Swapping residues in a nanobody against an archaeal ribbon-helix-helix protein

The target is a CopG-type ribbon-helix-helix domain protein from Archaea; proteins of this family are typically small DNA-binding regulators. The binder is a nanobody of 124 residues, a single antibody domain that reaches its target mainly through three loops, CDR1 to CDR3. Residues are numbered straight along each chain, not by an antibody scheme.

Target sequence: MGKTITTRLPDDMVEEIERIAEIEKLDKSSVIRRLLNKAIPEWKLEYSLKLYQDKKVSIGKAAELSSISIWEFMEKLSQHKIPINYNLEDLENDLNLVKNL

Starting nanobody sequence: QVQLQQSGGGLVQAGGSLRLSCAASGRTSSILMMGWFRQAPGKEREFVGGIFWKTGVTTYADSVRGRFTISRDDAKATVYLQMNSLKPEDTAVYYCATFVLVREGGPLYIERIWGQGTQVTVSS

In silico complex, binder last:
């Protein structure tokens, strides 16, 4: 079930959306939905990485907020060269939270 | 300073079994997690399953749950992937991977290390 959100967009942005719609043979609503489906996960990852770097959340919580697996989040930390923001014992405890199997 | 050496793999008929091994060498005390990924031709690499090293807890992708089993030998720093009830769609290059801790100056970092890959081919 969907909900409506209404916003006013700059003219040049509307023109780009219309161009994409014509190229891909989609209506404007489908173009917007597709673009948001790509952008929202990227925003969540950026936000979660920032919270982790600012020592606001653990690795486990950051992965949860970004809606990706702990394996994927560890890869992002490695790729971005983000140091561990707390001691080794706390990190190991967080990684051991996988206990419901 | 961790290196991964894979072994096993090969050709097998559908319904058959294979066992893959991945031995870590070097600073193996830094290992946090070891696991398996696979990449079929024309597809993106996907997670198969892994093990959290300290606890031995395993996780699996839905596509292999119940058919694949991960085990380890702590003394040899080796992880195994037992693949049963193999299907043609399991055909892929299988990569062992590990996440290790590395120290660079003061802070600790996480590094992903890949094995060399091994081909698994399941004929129908």
């Amino acid at each position: 079930m969907g909900k409506t959100i209404t916003t006013r967009l700059p003219d040049d942005m509307v023109e780009e959306i219309e161009r994409i719609a014509e190229i891909e043979k989609l209506d404007k609503s489908s173009v917007i939905r597709r673009l948001l489906n790509k952008a929202i996960p990227e925003w969540k990852l950026e936000y979660s990485l920032k919270l982790y770097q600012d020592k606001k959340v653990s690795i486990g919580k950051a992965a949860e907020l970004s809606s990706i697996s702990i394996w994927e989040f560890m890869e992002k930390l490695s790729q971005h060269k983000i140091p561990i923001n707390y001691n080794l014992e706390d990190l190991e405890n967080d990684l051991n939270l996988v206990k419901n199997l | 300073q961790v290196q991964l050496q894979q072994s096993g793999g090969g050709l097998v008929q559908a319904g058959g079994s294979l066992r893959l091994s991945c031995a870590a060498s070097g600073r193996t005390s830094s290992i946090l997690m070891m696991g398996w990924f696979r990449q079929a031709p024309g597809k993106e690499r996907e997670f198969v399953g892994g093990i959290f090293w300290k606890t031995g807890v395993t996780t699996y992708a839905d596509s292999v749950r119940g058919r694949f089993t991960i085990s380890r030998d702590d003394a040899k720093a080796t992880v195994y992937l037992q693949m049963n009830s193999l299907k043609p769609e399991d055909t892929a290059v299988y990569y062992c991977a590990t996440f290790v801790l590395v120290r660079e100056g003061g802070p600790l970092y996480i590094e992903r290390i890949w094995g060399q890959g091994t081909q698994v081919t399941v004929s129908s």

The site lies mostly on helices. Its middle is greasy, with target residues I70, W71, M74, L77, L88 and L95, and a loop from K81 to I84 runs along one side. Charged residues sit among these: E72, E75 and E92 are acidic, while K38, K81 and K99 are basic. In the starting model, CDR3 covers much of this surface, and CDR1, CDR2 and the framework add contacts around W71 and L95.

Structures and binding outcomes alike were computed, and nothing here has been measured. Each round tested one or two swaps on the parent sequence, meaning the best design up to that point.

1. The first round made the M33→W/G50→L swaps. M33, in CDR1, lay against the target's W71 and M74, while G50, in CDR2, only grazed W71. Bearing these substitutions, the binder was predicted to bind the target less strongly, so the parent sequence stayed as it was. The model did not place either new side chain reliably. Both are bulkier than what they replaced, so crowding near W71 is a possible reason.

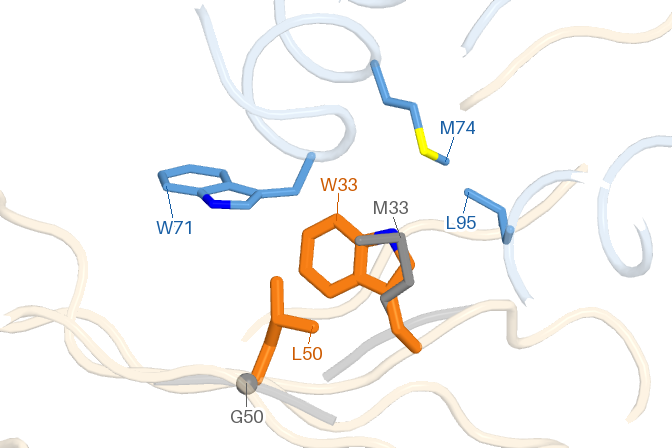
Close-up of M33→W/G50→L beside target residues W71, M74 and L95, with the old side chains gray, the new ones orange and the target's residues blue. Throughout, dashed lines are the polar contacts of just the one model drawn; a bond that most other predictions lack is treated as absent in the text.

2. The next round paired L101→M/Y109→N, both in CDR3. L101 rested on the target's L88, and Y109 covered K81, I82 and P83. The change seemed to hurt badly in the prediction, and the parent sequence was kept. Neither new side chain had a dependable position, so the contacts offer no explanation, and the two effects cannot be separated.

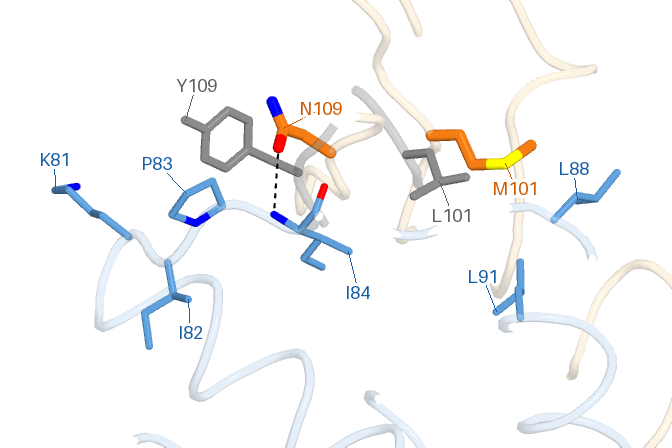
Close-up of L101→M/Y109→N with target residues K81, I82, P83, I84, L88 and L91.

3. Here the swaps were T59→H/L101→E. T59, near the end of CDR2, made only slight contact with the target's W71 and L101; the binder's own L101 sat on L88. With both in place, the target was expected to be engaged worse than by the parent sequence, which was retained. H59 touched the target's L101, but E101 found no lasting partner. The whole pose shifted: V57 gained L95 and P107 gained P83, while K54 lost its salt bridge with E92 and R112 its backbone hydrogen bond to S78. A charged side chain probably suits greasy L88 poorly.

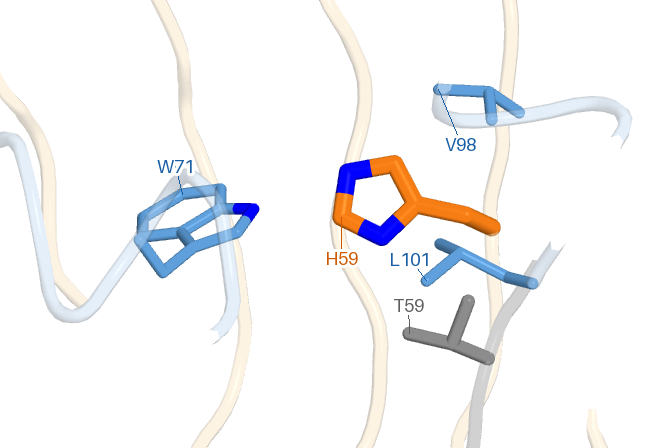
Close-up of T59→H with target residues W71, V98 and L101.

4. This round combined F52→H/Y109→S. F52, in CDR2, lay on the target's I70, and Y109 again covered K81, I82 and P83. Bearing the pair, the binder was predicted to bind far less strongly, and the parent sequence did not change. The new side chains could not be placed with confidence. Histidine is more polar than phenylalanine, which may suit I70 less well, but the pair hides each swap's share.

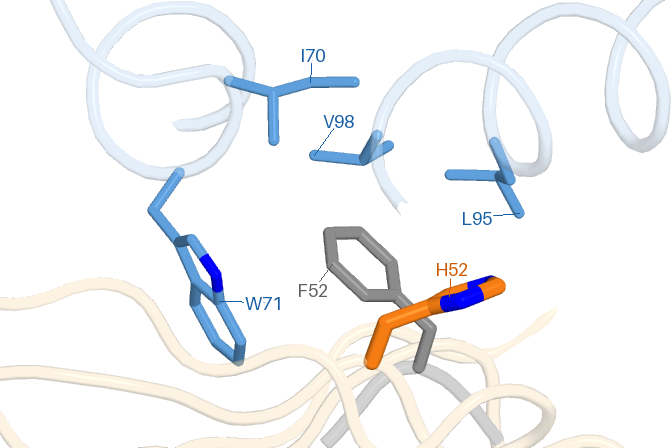
Close-up of F52→H with target residues I70, W71, L95 and V98.

5. G50→L/Y109→N came next, joining two swaps already seen in other pairs. G50 grazed the target's W71, and Y109 sat over K81, I82 and P83. The change seemed to hurt, according to the prediction, and the parent sequence carried on. Again neither new residue settled into a trustworthy position, so the contacts do not show which swap mattered.

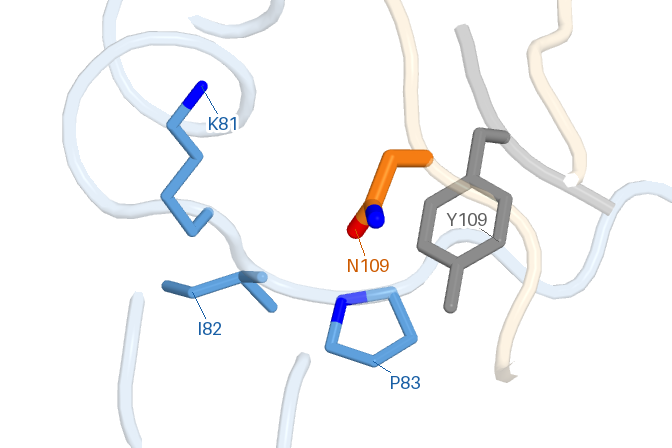
Close-up of Y109→N with target residues K81, I82 and P83.

6. K54→H was tested alone. K54, in CDR2, formed a salt bridge with the target's E92. With H54 in place, the target was predicted to be engaged about as well as by the parent sequence, which was kept. H54 held no steady contact, and L108 no longer touched I84 with its side chain. The salt bridge, although a sensible match of charges, seems to count for little in this model.

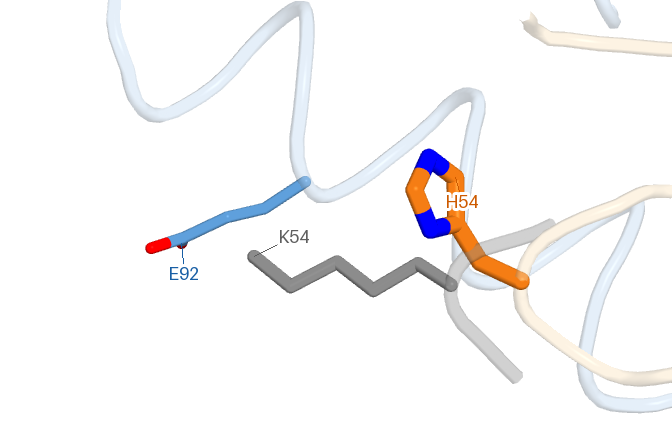
Close-up of K54→H with target residue E92.

7. I110→M was also a single swap. I110, in CDR3, nestled against the target's M74 and I84, and its backbone hydrogen-bonded to S78. Bearing M110, the binder was predicted to bind less strongly, and the parent sequence stood. M110 kept all of those contacts and added L77, though R112 lost its backbone hydrogen bond to S78. Methionine is longer and more flexible than isoleucine, so it may fit this spot less neatly.

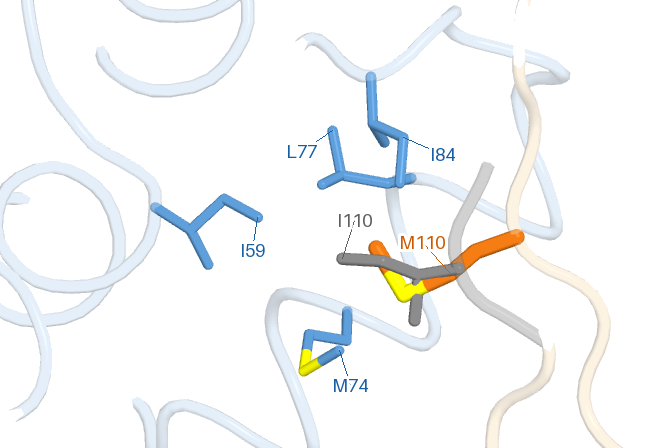
Close-up of I110→M with target residues I59, M74, L77 and I84.

8. This round made the F99→L/R112→S swaps in CDR3. F99 covered the target's W71, M74 and E75. R112 lay along E75, formed a salt bridge with it, and hydrogen-bonded to S78 through its backbone. The change seemed to help, by the model's estimate, and the design carrying L99 and S112 became the new parent sequence. L99 kept all three contacts, and S112 replaced the salt bridge with a hydrogen bond to E75. A97 gained W71, while M33 lost M74. These contacts do not explain the gain, and neither swap can claim it alone.

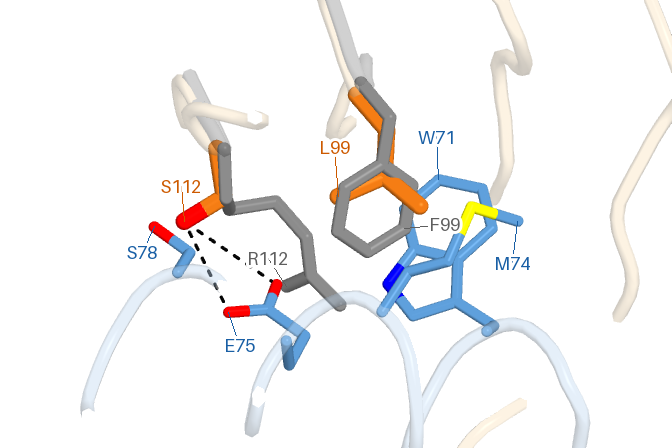
Close-up of F99→L/R112→S with target residues W71, M74, E75 and S78.

9. Next came L99→R/G106→D. L99 covered the target's W71, M74 and E75; G106, also in CDR3, had no steady target contact. With both in place, the target was expected to be engaged far worse than by the parent sequence, which was kept. R99 nonetheless made a salt bridge with E75, hydrogen-bonded to the backbone of W71 and touched M74, while D106 touched nothing steadily. M33 regained M74, F52 reached W71 and V57 reached K99, but A97 lost W71. A charge set among greasy residues may cost more than its new bonds return, though D106 could share the blame.

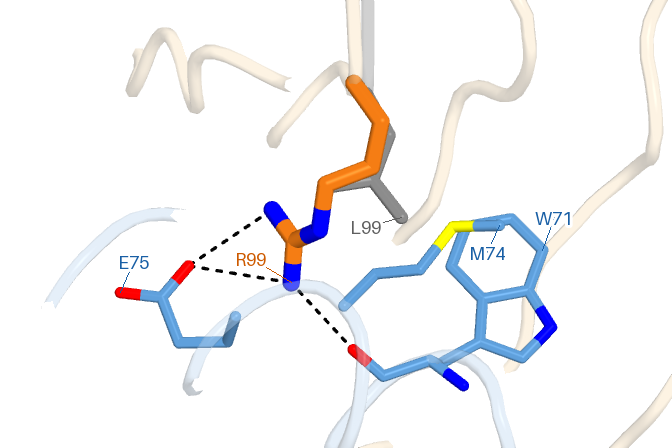
Close-up of L99→R with target residues W71, M74 and E75.

10. S112→D was tried by itself. S112 hydrogen-bonded to the target's E75. Bearing D112, the binder was predicted to bind less strongly, so S112 remained in the parent sequence. The new acid sat close to acidic E75, and V57 picked up a contact with K99. Repulsion between the two negative charges is the likely reason.

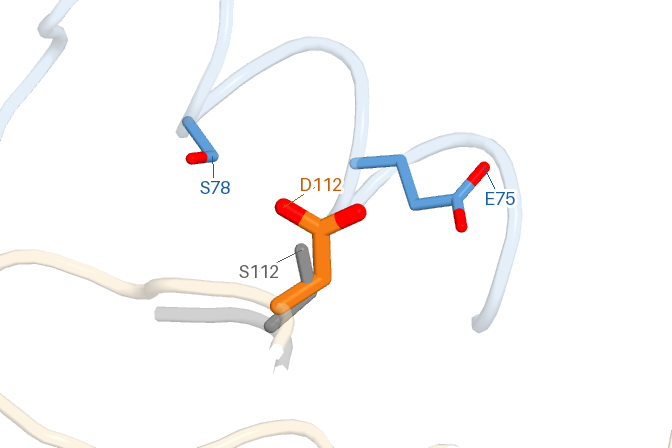
Close-up of S112→D with target residues E75 and S78.

11. M33→G trimmed a CDR1 side chain that rested on the target's W71. The change seemed to help, in the prediction, and G33 joined L99 and S112 in the new parent sequence. G33 itself only brushed W71, and A97 lost its contact there. Elsewhere, E44 formed a salt bridge with K38, F47 reached E72, and the backbone of I51 hydrogen-bonded to W71. Removing bulk may have let the neighboring parts of the nanobody settle closer.

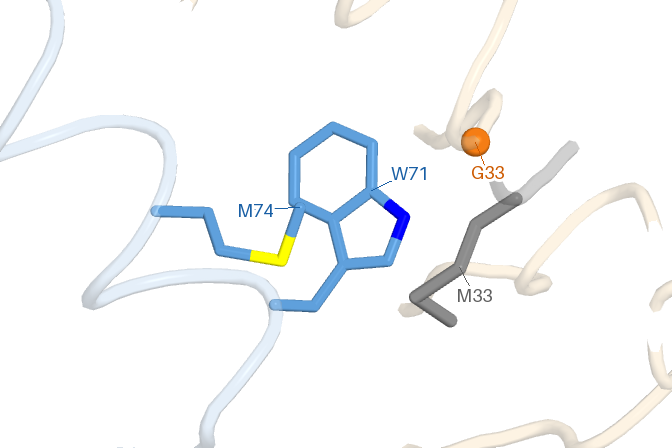
Close-up of M33→G with target residues W71 and M74.

12. T59→Y/L99→T followed. T59 made slight contact with the target's S69 and W71, and L99 covered W71, M74 and E75. With the pair in place, the target was predicted to be engaged far worse than by the parent sequence, which was retained. Neither new side chain was placed reliably. Threonine is smaller and more polar than leucine, so lost greasy cover is plausible, but Y59 may have contributed.

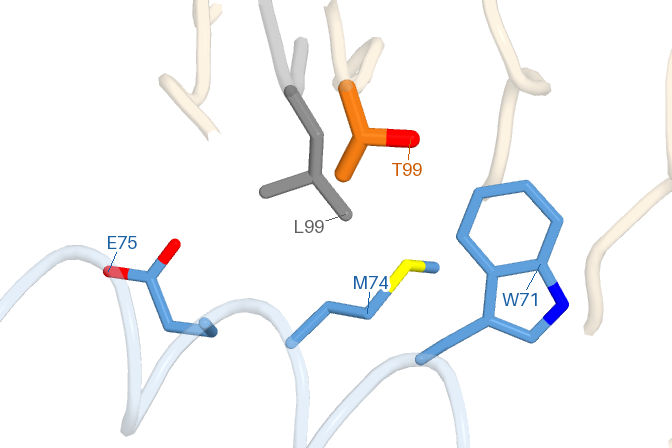
Close-up of L99→T with target residues W71, M74 and E75.

13. F52→L/V57→L changed two CDR2 residues. In this parent sequence, F52 touched the target's I70, W71, M74 and L95, and V57 lay on K99. Bearing both leucines, the binder was predicted to bind with essentially unchanged strength, and the parent sequence was kept. L52 made only light contact with W71, M74 and L95, and L57 had no steady partner. L32 lost M74, and K54 no longer lay against E92. Leucine is still greasy, which may be enough at position 52.

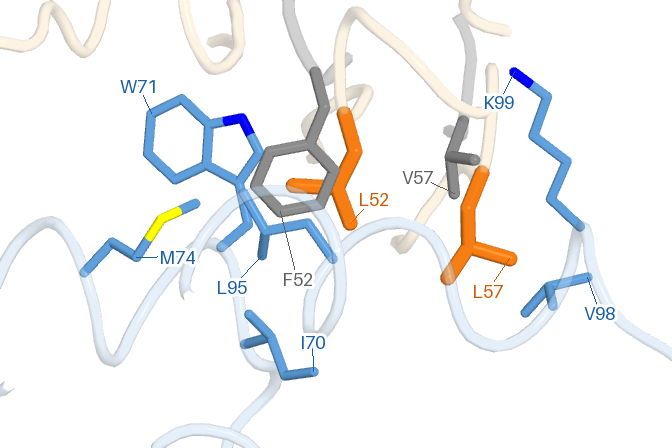
Close-up of F52→L/V57→L with target residues I70, W71, M74, L95, V98 and K99.

14. L108→F altered a CDR3 residue that paired backbone to backbone with the target's I84 and also covered it with its side chain. The change seemed to do nothing, as far as the model could tell, and L108 stayed. F108 kept both contacts. Leucine and phenylalanine are both greasy, so either probably suits I84.

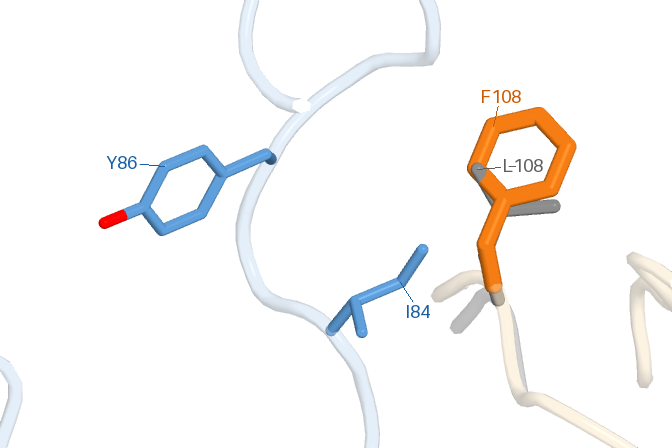
Close-up of L108→F with target residues I84 and Y86.

15. I110→A returned to the isoleucine that touched the target's M74 and I84 and hydrogen-bonded to S78 through its backbone. With A110 in place, the target was expected to be engaged worse than by the parent sequence, which was unchanged. The backbone bond survived, but the contacts with M74 and I84 disappeared, as did a hydrogen bond from S112 to S78. Alanine is probably too small to fill the space.

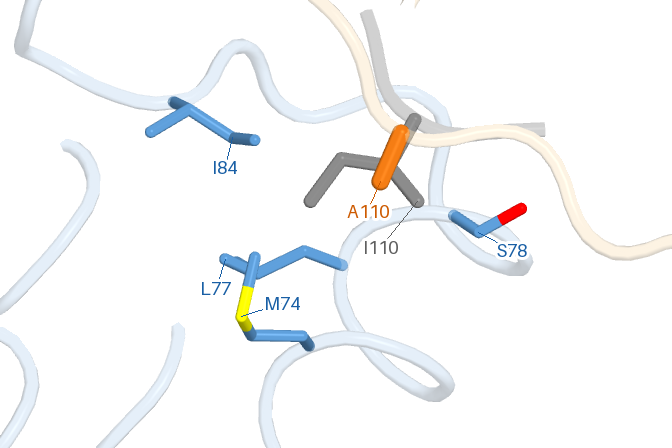
Close-up of I110→A with target residues M74, L77, S78 and I84.

16. V57→W put a large aromatic residue where V57 had lain on the target's K99. Bearing W57, the binder was predicted to bind about as strongly as before, and V57 was kept. W57 held no steady contact, so the touch on K99 seems to carry little weight.

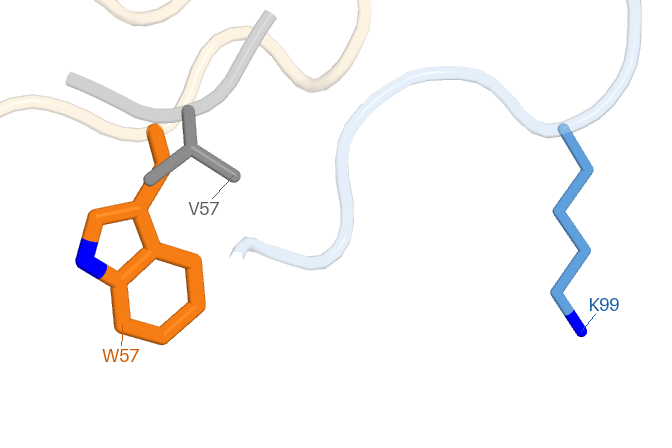
Close-up of V57→W with target residue K99.

17. This round joined T55→V/Y109→E. T55, in CDR2, made slight contact with the target's N96, while Y109 covered K81, I82 and P83. The change seemed to make no real difference in the prediction, and the parent sequence stayed. V55 sat more firmly on N96, and E109 had no steady contact. Losing the tyrosine's contacts was therefore tolerated here, unless V55 made up for it.

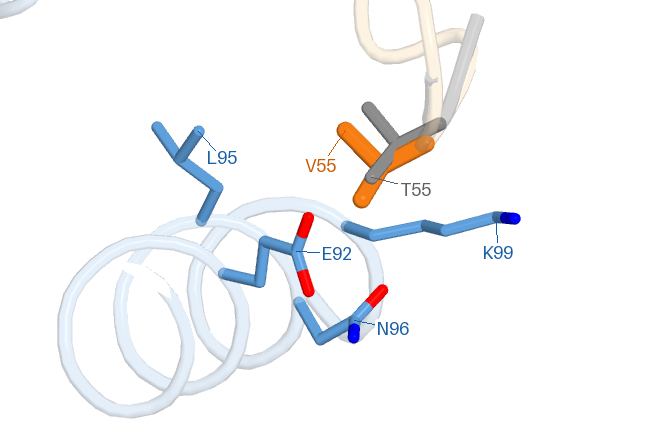
Close-up of T55→V with target residues E92, L95, N96 and K99.

18. T55→S/L101→Y changed one residue in CDR2 and one in CDR3. T55 made slight contact with the target's N96, and the binder's L101 rested on L88. With both in place, the target was predicted to be engaged about as well as by the parent sequence, which was kept. S55 sat on N96 and Y101 still covered L88, though K54 lost its salt bridge with E92. Tyrosine is large enough to keep L88 covered, which may be why little changed.

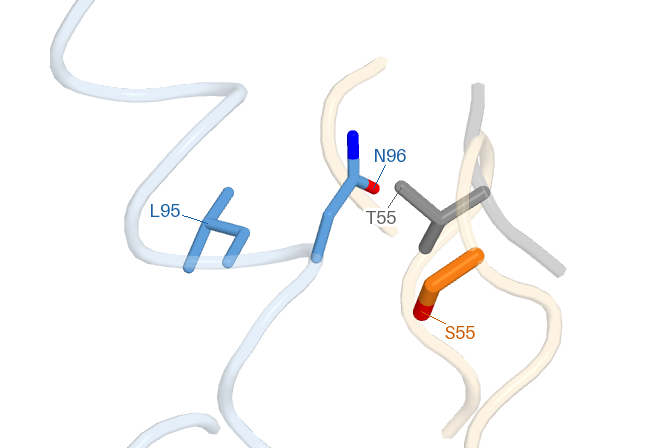
Close-up of T55→S with target residues L95 and N96.

The best design overall is the parent sequence set in round 11, carrying M33→G, F99→L and R112→S. It was predicted to bind far better than the starting nanobody, with moderate confidence in its modelled interface.

Final nanobody sequence: QVQLQQSGGGLVQAGGSLRLSCAASGRTSSILGMGWFRQAPGKEREFVGGIFWKTGVTTYADSVRGRFTISRDDAKATVYLQMNSLKPEDTAVYYCATLVLVREGGPLYIESIWGQGTQVTVSS

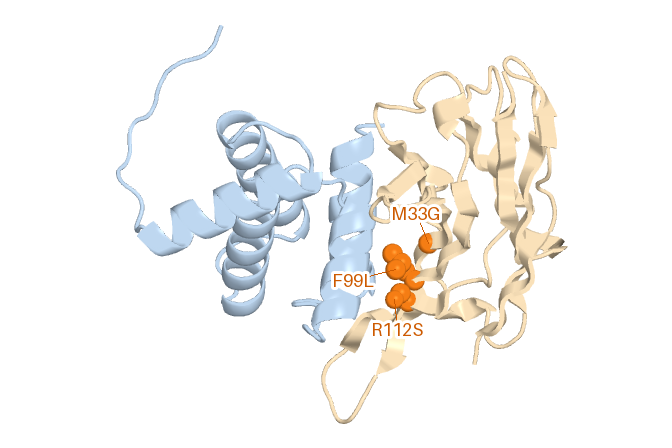
The whole final complex, with the target pale blue, the binder pale orange and the side chains that differ from the start shown as orange spheres.

What this target wants from a binder, as far as the predictions go, is a close greasy fit around W71 and M74. They favor a very small residue at position 33: glycine helped on its own, and tryptophan was part of a losing pair. G50 is best left alone, since leucine there appeared in two losing pairs. At position 99 they favor leucine over arginine or threonine, though every swap there came with a partner.

Position 110 gives the cleanest lesson. Isoleucine suits the space between M74 and I84, and both a smaller and a more flexible side chain did worse when tested alone. At 112, facing E75, serine did well and an acid should be avoided. Position 101 should offer L88 a greasy or aromatic surface rather than a charge, and position 52 seems to need only something greasy; both lessons rest on paired swaps.

Other positions look forgiving. K54, V57 and L108 could change with little predicted effect, as could T55 in the pairs tried. Y109 remains unsettled, because asparagine and serine appeared in losing pairs while glutamate did not. T59 was never tested alone. A final caution comes from round 9: new salt bridges and hydrogen bonds did not rescue a charge placed in the greasy center.